# Nanobody design against the FDX-ACB domain of phenylalanine–tRNA ligase

The starting design is a 115-residue nanobody that sits against a patch of helices and loops on its target, the FDX-ACB domain of the phenylalanine–tRNA ligase beta subunit from Staphylococcus haemolyticus. All structures and binding effects described here are computed predictions, not laboratory measurements.

Target sequence: PKFPGVTRDIALEVNHDVPSSELKQIIHNNGEDILQSTLVFDVYEGEHLEKGKKSVAIRLNYLDTEDTLTDERVSKIHDKILEALQAQGATIR

Starting nanobody: QLQLVESGGGLVQAGGSMRLSCAASRNIQFLVMGWHRQAPGKQRELVAKIGILAIEYADSVKGRFTISRDNTKNTVYLQMNSLKVEDTAVYYCAAYDPGTGEDYWGQGTQVTVSS

Structure prediction before any mutation:
């Protein structure tokens, strides 16, 4: 790519029966034009979580194909994504 | 506009069960739906809420109350089991639209638990 990208990892606590596609849908609906990709890279369903919950780790890759991303722009969009997830019941770990 | 109408309240003996319903005037599938309650002289408090990613309950009702939704009927339910006198309150249906930031409230339904 012409410009450097930015990677952020998040961990979400959600109900155990929530498919990864639902998480990705909410994330992409709020990522605007700079969210290039999401990757689920870990799922944990252990005893340290509330019963019926799982923890899902997701890697978000941000890239602007026309310009260099600023920390401010990435943080604004990243916070918008987190707020949308939290509104629907996710806990950000 | 979204209208919310609660039903199912009334008088019940302690230890009993009751189911509240909340009918919405339009599609609720992307809304965060919930139940709040207000006992006399107390602040309104969250009882339960249901979003796409998780359900949340107040600690005082965990294990006794269950929130559910039927999007085909635009209806949210609160199943209340093992009722206690302390559960006596007006119960309000609420909806939150994350897209607009707007909150909507029903008029409330009285639940009275007698010993």
């Amino acid at each position: 790519p012409k410009f450097p990208g930015v990677t952020r990892d998040i961990a979400l606590e959600v109900n155990h029966d929530v498919p990864s596609s639902e998480l990705k849908q909410i994330i992409h609906n709020n990522g605007e034009d700079i969210l290039q990709s999401t990757l689920v890279f870990d799922v944990y369903e252990g005893e340290h979580l509330e019963k019926g919950k799982k923890s899902v780790a997701i890697r978000l890759n941000y890239l602007d194909t026309e310009d260099t991303l600023t920390d401010e722009r990435v943080s604004k969009i990243h916070d918008k994504i987190l707020e949308a997830l939290q509104a629907q019941g996710a806990t950000i770990r | 506009q979204l209208q919310l109408v609660e039903s199912g309240g009334g008088l019940v003996q302690a230890g009993g069960s009751m189911r509240l319903s909340c009918a919405a005037s339009r599609n609720i599938q992307f809304l965060v739906m919930g139940w709040h309650r207000q006992a006399p002289g107390k602040q309104r408090e969250l009882v339960a809420k249901i979003g796409i990613l998780a359900i949340e309950y107040a600690d005082s009702v965990k294990g006794r109350f269950t929130i559910s939704r039927d999007n085909t009927k635009n209806t949210v339910y609160l199943q209340m089991n093992s009722l206690k006198v302390e559960d006596t309150a007006v119960y309000y249906c609420a909806a939150y639209d994350p897209g607009t930031g707007e909150d909507y409230w029903g008029q409330g339904t009285q639940v009275t638990v007698s010993s």

Numbering is sequential along each chain, not by an antibody scheme. In the binder's CDR2, Ile52, Leu53 and Ala54 form backbone hydrogen bonds with target Gln88, and Leu53 rests among target Val14, Leu23, Ile26 and Leu85. Phe30 of CDR1 also bonds to Gln88 through its backbone, Pro98 of CDR3 lies against target Ala87, and framework Lys62 forms a salt bridge with target Glu50.

Each round mutates the parent, meaning the best binder so far.

## The loops around target Ala87 and Gln88

Round 1 combines p.Val32Trp, p.Ile52Ser, p.Leu53Tyr and p.Pro98Phe. In the parent, Val32 grazes target Ala87 and Gln88, Ile52 leans on Glu22 and Gln88, Leu53 occupies the hydrophobic pocket and Pro98 covers Ala87. Predicted affinity is far lower. No reliable pose emerges, plausibly because three new aromatic side chains overcrowd the interface.

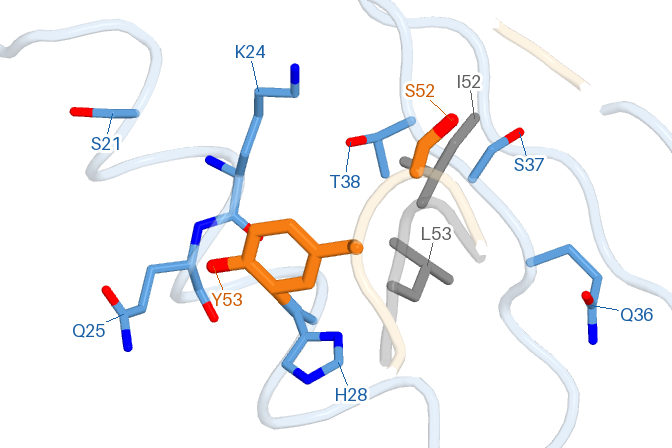
Mutations p.Leu53Tyr and p.Ile52Ser, with the parent laid onto the new pose, showing old side chains in gray, new ones in orange and target residues, including Lys24, Gln25 and His28, in blue. Each close-up shows one of several predicted models, with close polar atoms joined by dashes; the text goes by what most predictions agree on, which may be fewer bonds.

Round 2 makes p.Gln29Lys, p.Val32Ile, p.Ile55Thr and p.Pro98Ser. Binder Gln29 has no stable partner, Ile55 skims target Asn15 and Lys53, and Val32 and Pro98 sit by target Ala87. Predicted binding is reduced. Ile32 fits against target Ala87 and Gln88, and Thr55 gains a backbone hydrogen bond to Lys53, but Ser98 only brushes Ala87 and binder Ala54 loses its bond to Gln88. These losses may outweigh the additions.

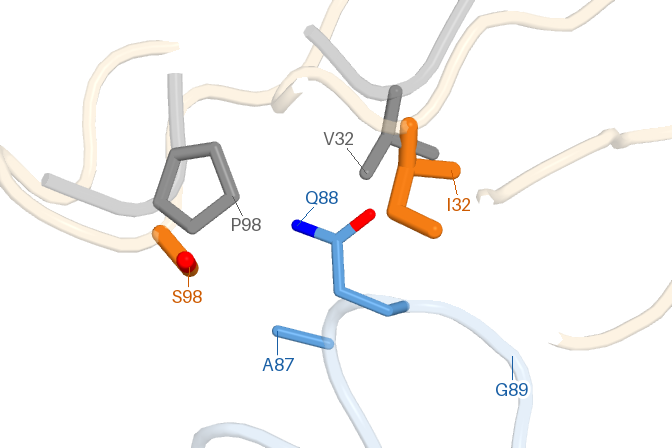
Mutations p.Val32Ile and p.Pro98Ser beside target Ala87, Gln88 and Gly89.

## The CDR2 edge near target Asn15

Round 3 pairs p.Ile55Thr with p.Gly101Lys. Binder Ile55 lightly touches target Asn15 and Lys53, while Gly101 has no lasting contact. The result is a predicted gain, and this design becomes the parent. Thr55 makes backbone hydrogen bonds to both target residues, and Lys101 finds no partner. A smaller, polar side chain probably suits this polar edge.

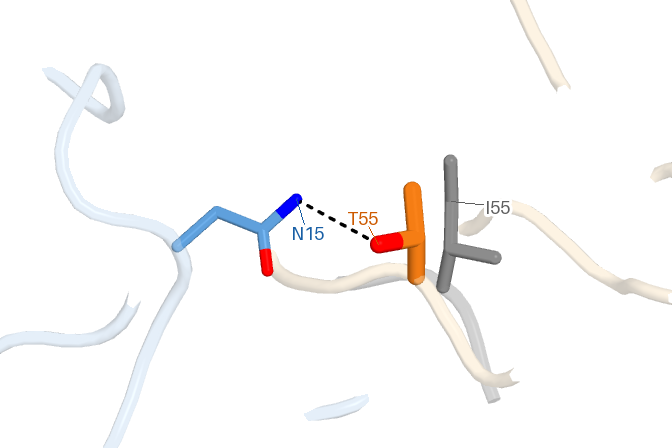
Mutation p.Ile55Thr beside target Asn15.

Round 4 tests p.Ala54Ser, where the alanine rests on target Gly89. Predicted binding is essentially unchanged, so the parent stays. Serine keeps that contact and hydrogen-bonds to the Gly89 backbone, but the binder loses Ile52 packing on Glu22, the Thr55 bond to Asn15 and the Lys62 salt bridge. The effects appear to cancel.

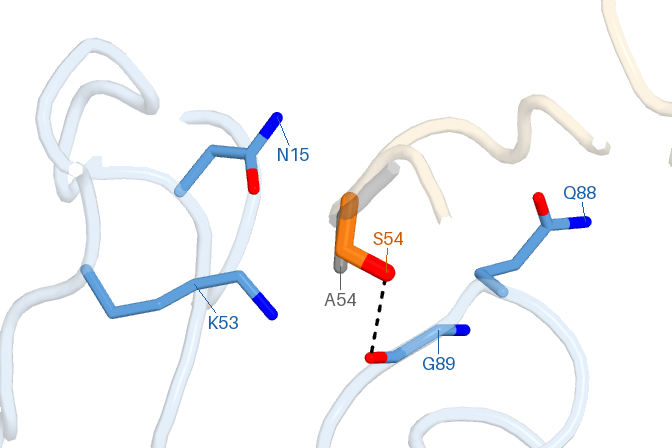
Mutation p.Ala54Ser with target Asn15, Lys53, Gln88 and Gly89.

## Binder Gly51 and its neighbours

In round 5, p.Gly51Ser alters a residue just within reach of target Gln88, and p.Pro98Met replaces the ring lying on target Ala87. A large predicted loss follows, with no dependable placement of the binder. There may be little room for a side chain at position 51, or CDR3 may need proline's rigidity.

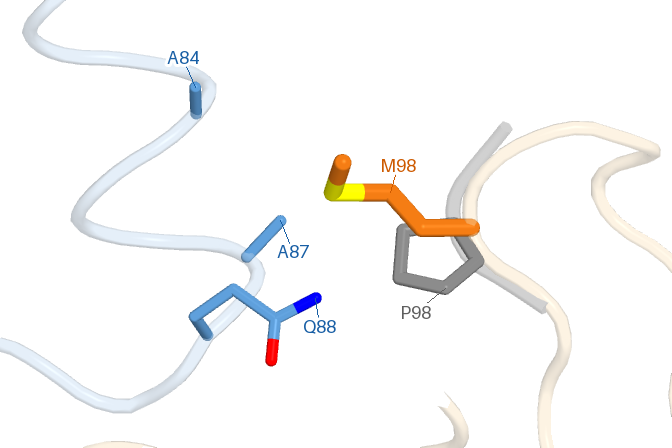
Mutation p.Pro98Met with target Ala84, Ala87 and Gln88.

Round 6 introduces p.Val32Leu and p.Gly51His. Both original residues brush target Gln88, and Val32 also brushes Ala87. Predicted binding is sharply reduced, and the pose is uncertain. Both replacements are larger, suggesting that a light contact need not mean spare room.

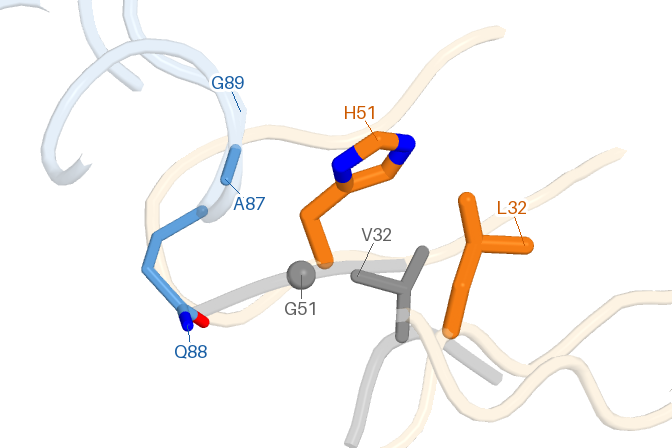
Mutations p.Gly51His and p.Val32Leu near target Ala87, Gln88 and Gly89.

Round 7 changes CDR2 with p.Gly51Ala, p.Ile52His, p.Leu53Val and p.Thr55His. In the parent, this stretch runs along target Gln88, touches Glu22, fills the pocket and bonds to Asn15 and Lys53. Predicted affinity is much lower. The new contacts cannot be trusted; valine may be too short for the pocket, but any of the four mutations could contribute.

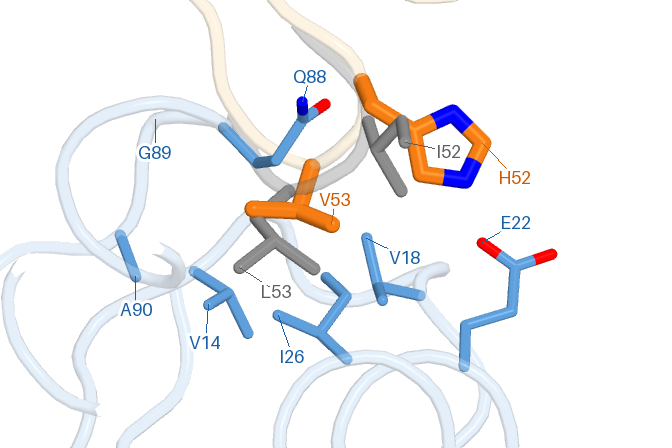
Mutations p.Leu53Val and p.Ile52His among target Val14, Val18, Glu22, Ile26 and Gln88.

Round 8 brings p.Phe30His, p.Leu31Gln, p.Gly51Leu and p.Leu53Phe. Binder Phe30 and Gly51 meet target Gln88, Leu31 has no regular contact, and Leu53 nestles against target Leu23, Ile26 and Leu85. The predicted loss is large. The binder has no well-defined position, perhaps because extra bulk at 51 and 53 keeps the CDR2 backbone from Gln88.

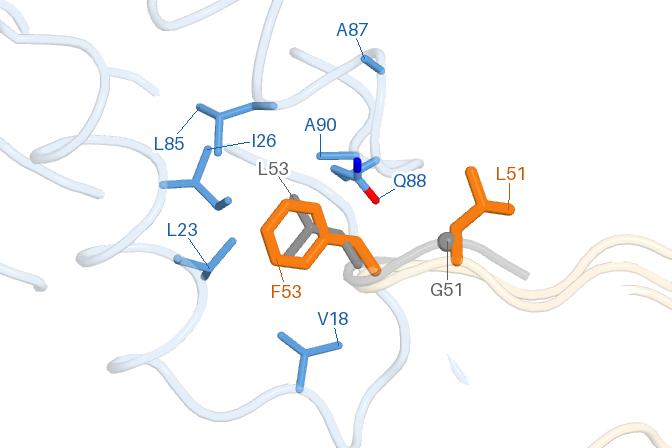
Mutations p.Leu53Phe and p.Gly51Leu with target Leu23, Ile26, Leu85 and Gln88.

## The flanks at target Ala87 and Glu22

Round 9 makes p.Phe30Tyr and p.Pro98Ala, at residues that respectively bond to target Gln88 and cover Ala87. Predicted affinity is lower. Tyr30 keeps the backbone bond, but Ala98 hardly reaches Ala87, and the binder's Thr55 bond to Asn15 and Lys62 salt bridge disappear. As with serine in round 2, losing the proline ring's packing is a plausible cause.

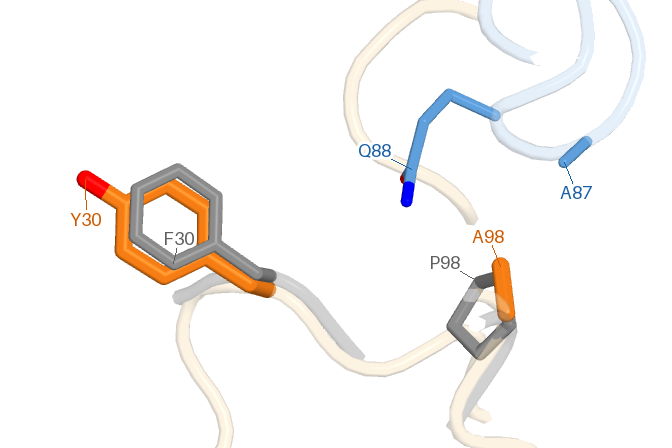
Mutations p.Pro98Ala and p.Phe30Tyr beside target Ala87 and Gln88.

Round 10 combines p.Ile52Asp and p.Thr55Asn. Binder Ile52 lies against target Glu22 and Gln88, and Thr55 bonds to target Asn15 and Lys53. This gives a predicted loss. Asp52 retains the backbone bonds to Gln88 but puts a negative charge beside Glu22, which probably repels it. Asn55 loses threonine's hydrogen bonds, and the Lys62 salt bridge goes too.

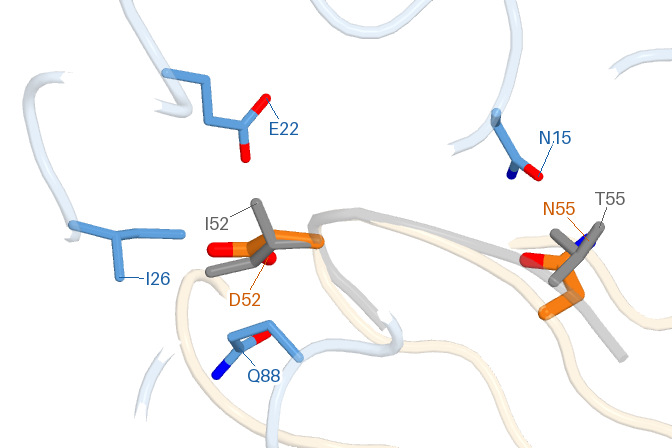
Mutations p.Ile52Asp and p.Thr55Asn with target Asn15, Glu22, Ile26 and Gln88.

Round 11 introduces p.Gln29Tyr in CDR1 and p.Gly99Ala, p.Glu102Gln and p.Asp103Arg in CDR3. None of the original residues contacts the target consistently. Predicted binding is improved, and all four mutations carry forward. Tyr29 hydrogen-bonds to target Glu22, while the CDR3 residues still lack partners. The new bond is a likely contributor, though the removal of negative charge from CDR3 may also matter.

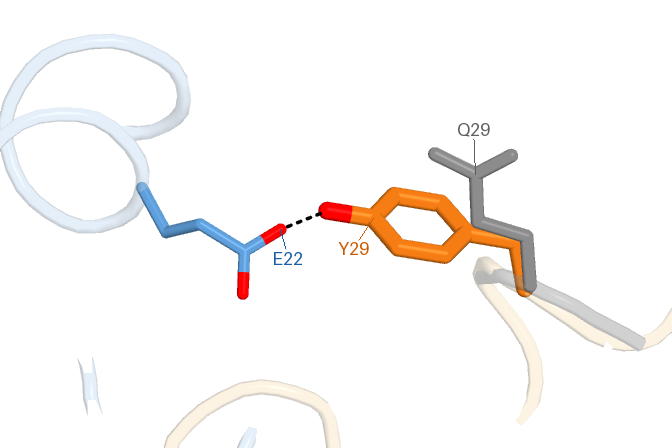
Mutation p.Gln29Tyr beside target Glu22.

## The pocket at target Leu23 and Ile26, and its rim

Round 12 pairs p.Val32Lys with p.Leu53Phe. Binder Val32 skims target Ala87 and Gln88, and Leu53 is surrounded by target Val14, Leu23, Ile26, Leu85, Gln88 and Ala90. Predicted affinity falls steeply, and no convincing pose remains. The ring may be too large for the pocket, and lysine may be costly to bury beside Ala87.

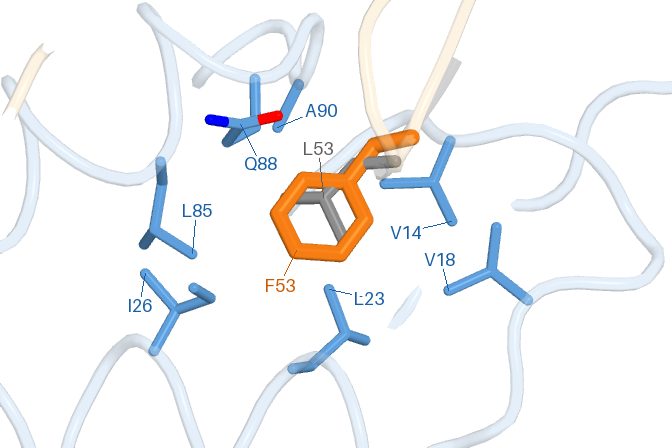
Mutation p.Leu53Phe among target Val14, Leu23, Ile26, Leu85 and Ala90.

Round 13 makes p.Gly51His, next to target Gln88, and p.Leu53Ile, in the pocket. Predicted binding is greatly reduced, leaving the contacts unresolved. Isoleucine matches leucine in size but branches nearer the backbone, which could spoil the fit. However, His51 also appears in round 6 and could explain the loss by itself.

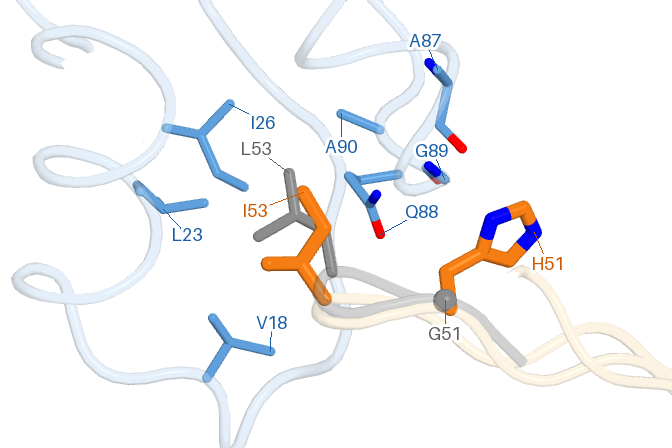
Mutations p.Leu53Ile and p.Gly51His with target Val18, Leu23, Ile26 and Gln88.

In round 14, p.Tyr29Glu replaces the residue bonded to target Glu22, and p.Arg103Asp reverts one with no steady partner. Predicted affinity is lower. Neither new residue engages the target, and the binder's Thr55 bonds to Asn15 and Lys62 salt bridge are lost. The missing tyrosine bond and repulsion between Glu29 and target Glu22 are reasonable explanations, although Asp103 may contribute.

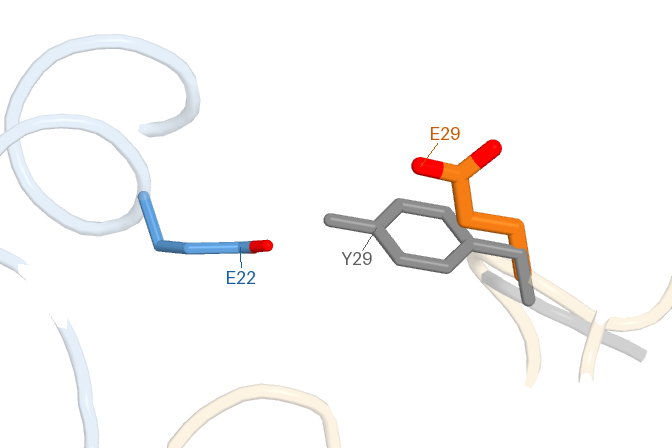
Mutation p.Tyr29Glu beside target Glu22.

Round 15 tests p.Leu53His alone. The leucine fills the pocket while its backbone pairs with target Asn15 and Gln88. The outcome is a large predicted loss, with no trustworthy pose. Here the effect belongs to position 53: a flat, polar ring seems poorly suited to a site lined mainly with aliphatic side chains.

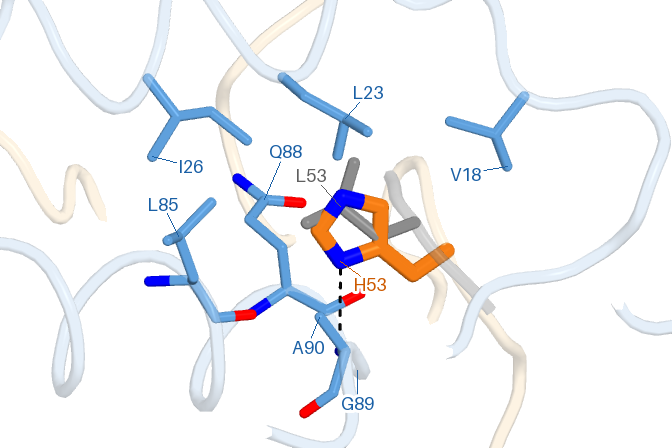
Mutation p.Leu53His among target Val18, Leu23, Ile26, Leu85 and Gln88.

## CDR3 and the CDR1 flank

Round 16 makes p.Lys101Gly, reverting a residue with no persistent target contact. Predicted affinity is higher, and this design becomes the parent. Gly101 has no partner either, but binder Tyr29 now hydrogen-bonds to target Gln25, and both Tyr29 and Phe30 rest against it. CDR2 gives up its contact with target Val14 and backbone pairings from Ile52 to Gln88 and Leu53 to Asn15.

Glycine's flexibility may let the binder settle differently, though local contacts do not explain the gain. The result also suggests that Thr55 was the useful mutation in round 3.

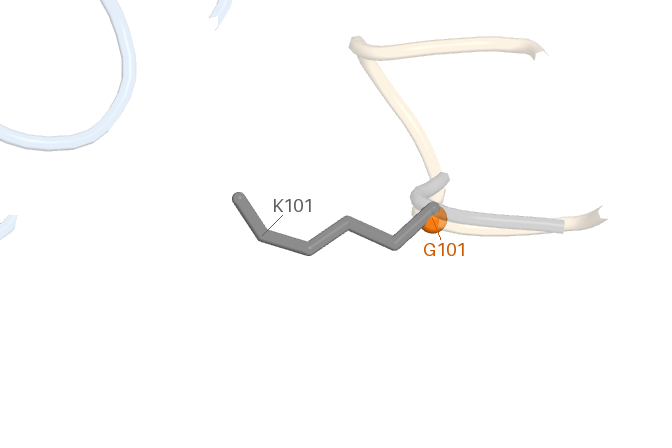
Mutation p.Lys101Gly, with the parent laid onto the new pose and no target residue near enough to draw.

Round 17 combines p.Tyr29Gln and p.Gln102Asp. Binder Tyr29 lies against and bonds to target Gln25, whereas Gln102 has no stable contact. Predicted binding is strongly reduced. Neither replacement holds the target, binder Phe30 leaves target Gln25 and Asn29, and Val32 loosens from Ala87. The earlier CDR2 contacts return, apparently without making up for those lost by CDR1.

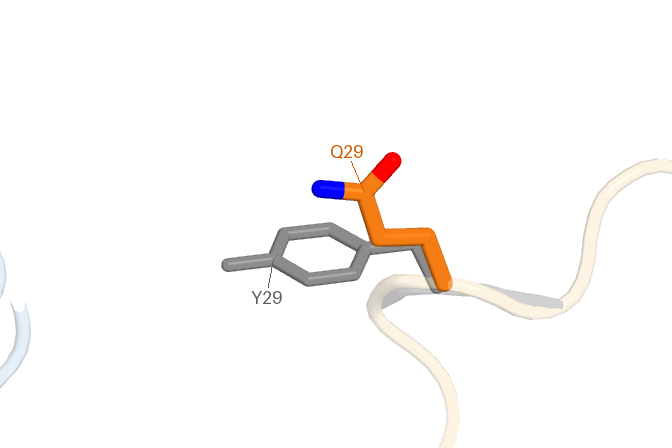
Mutation p.Tyr29Gln, with the parent overlaid on the new pose and no target residue within drawing range.

Round 18 makes p.Tyr29Lys and p.Val32Ile, where the tyrosine engages target Gln25 and the valine rests on target Ala87 and Gln88. Predicted affinity is far lower. Lys29 only grazes target Glu22 and Gln88, Ile32 makes slight contact, and binder Phe30 again leaves Gln25 and Asn29. The resemblance to round 17 suggests that Tyr29 holds CDR1 against this helix, though neither round changes it alone.

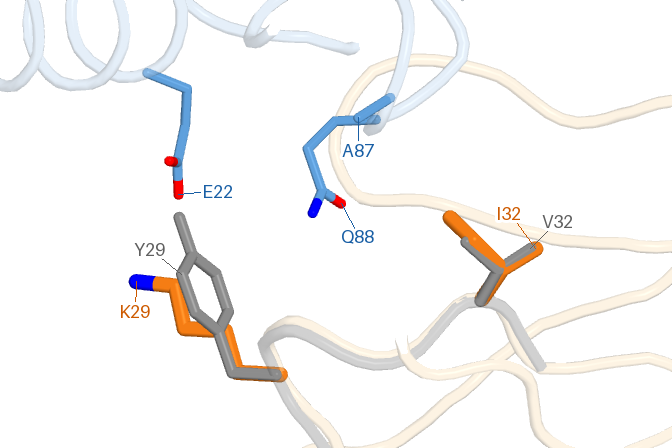
Mutations p.Tyr29Lys and p.Val32Ile with target Glu22, Ala87 and Gln88, with the parent laid onto the new pose.

## The whole interface

The best design comes from round 16, with predicted affinity far higher than at the start. It carries p.Gln29Tyr, p.Ile55Thr, p.Gly99Ala, p.Glu102Gln and p.Asp103Arg, and its interface is modelled with confidence.

Final nanobody: QLQLVESGGGLVQAGGSMRLSCAASRNIYFLVMGWHRQAPGKQRELVAKIGILATEYADSVKGRFTISRDNTKNTVYLQMNSLKVEDTAVYYCAAYDPATGQRYWGQGTQVTVSS

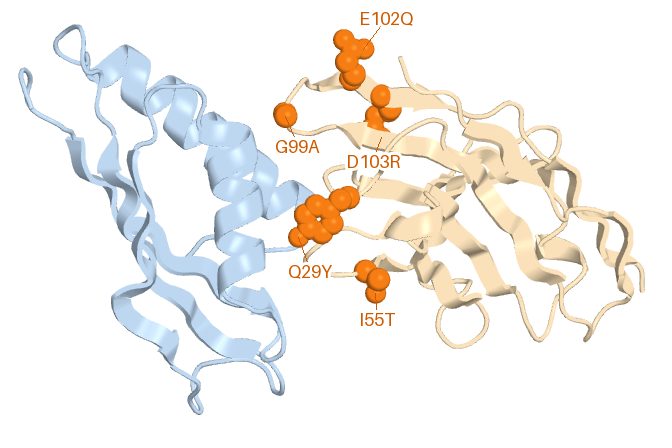
The final complex, with the target in pale blue, the binder in pale orange and side chains that differ from the start as orange spheres.

The predictions favor a binder whose backbone hydrogen-bonds to target Gln88 from positions 30 and 52 to 54, with leucine at 53 set among target Val18, Leu23, Ile26 and Ala90. Around this core they favor glycine at 51, nonpolar isoleucine at 52 and a small residue, alanine or serine, at 54. Threonine appears preferred at 55, although it is not among the final contacts.

On one flank, the favored arrangement has aromatic Tyr29 and Phe30 against target Gln25, with Phe30 also reaching Asn29. On the other, binder Val32, Tyr96 and Pro98 gather around target Ala87, and the Ala99 backbone bonds to target Lys80. Glycine is favored over lysine at binder position 101.

The clearest thing to avoid is histidine at 53. Every other replacement of Leu53, and every replacement of Gly51, also accompanies a large predicted loss, though always alongside other mutations. With the same caveat, the predictions disfavor enlarging Val32, replacing Pro98 or Tyr29, and putting acidic side chains at 29 or 52, near target Glu22.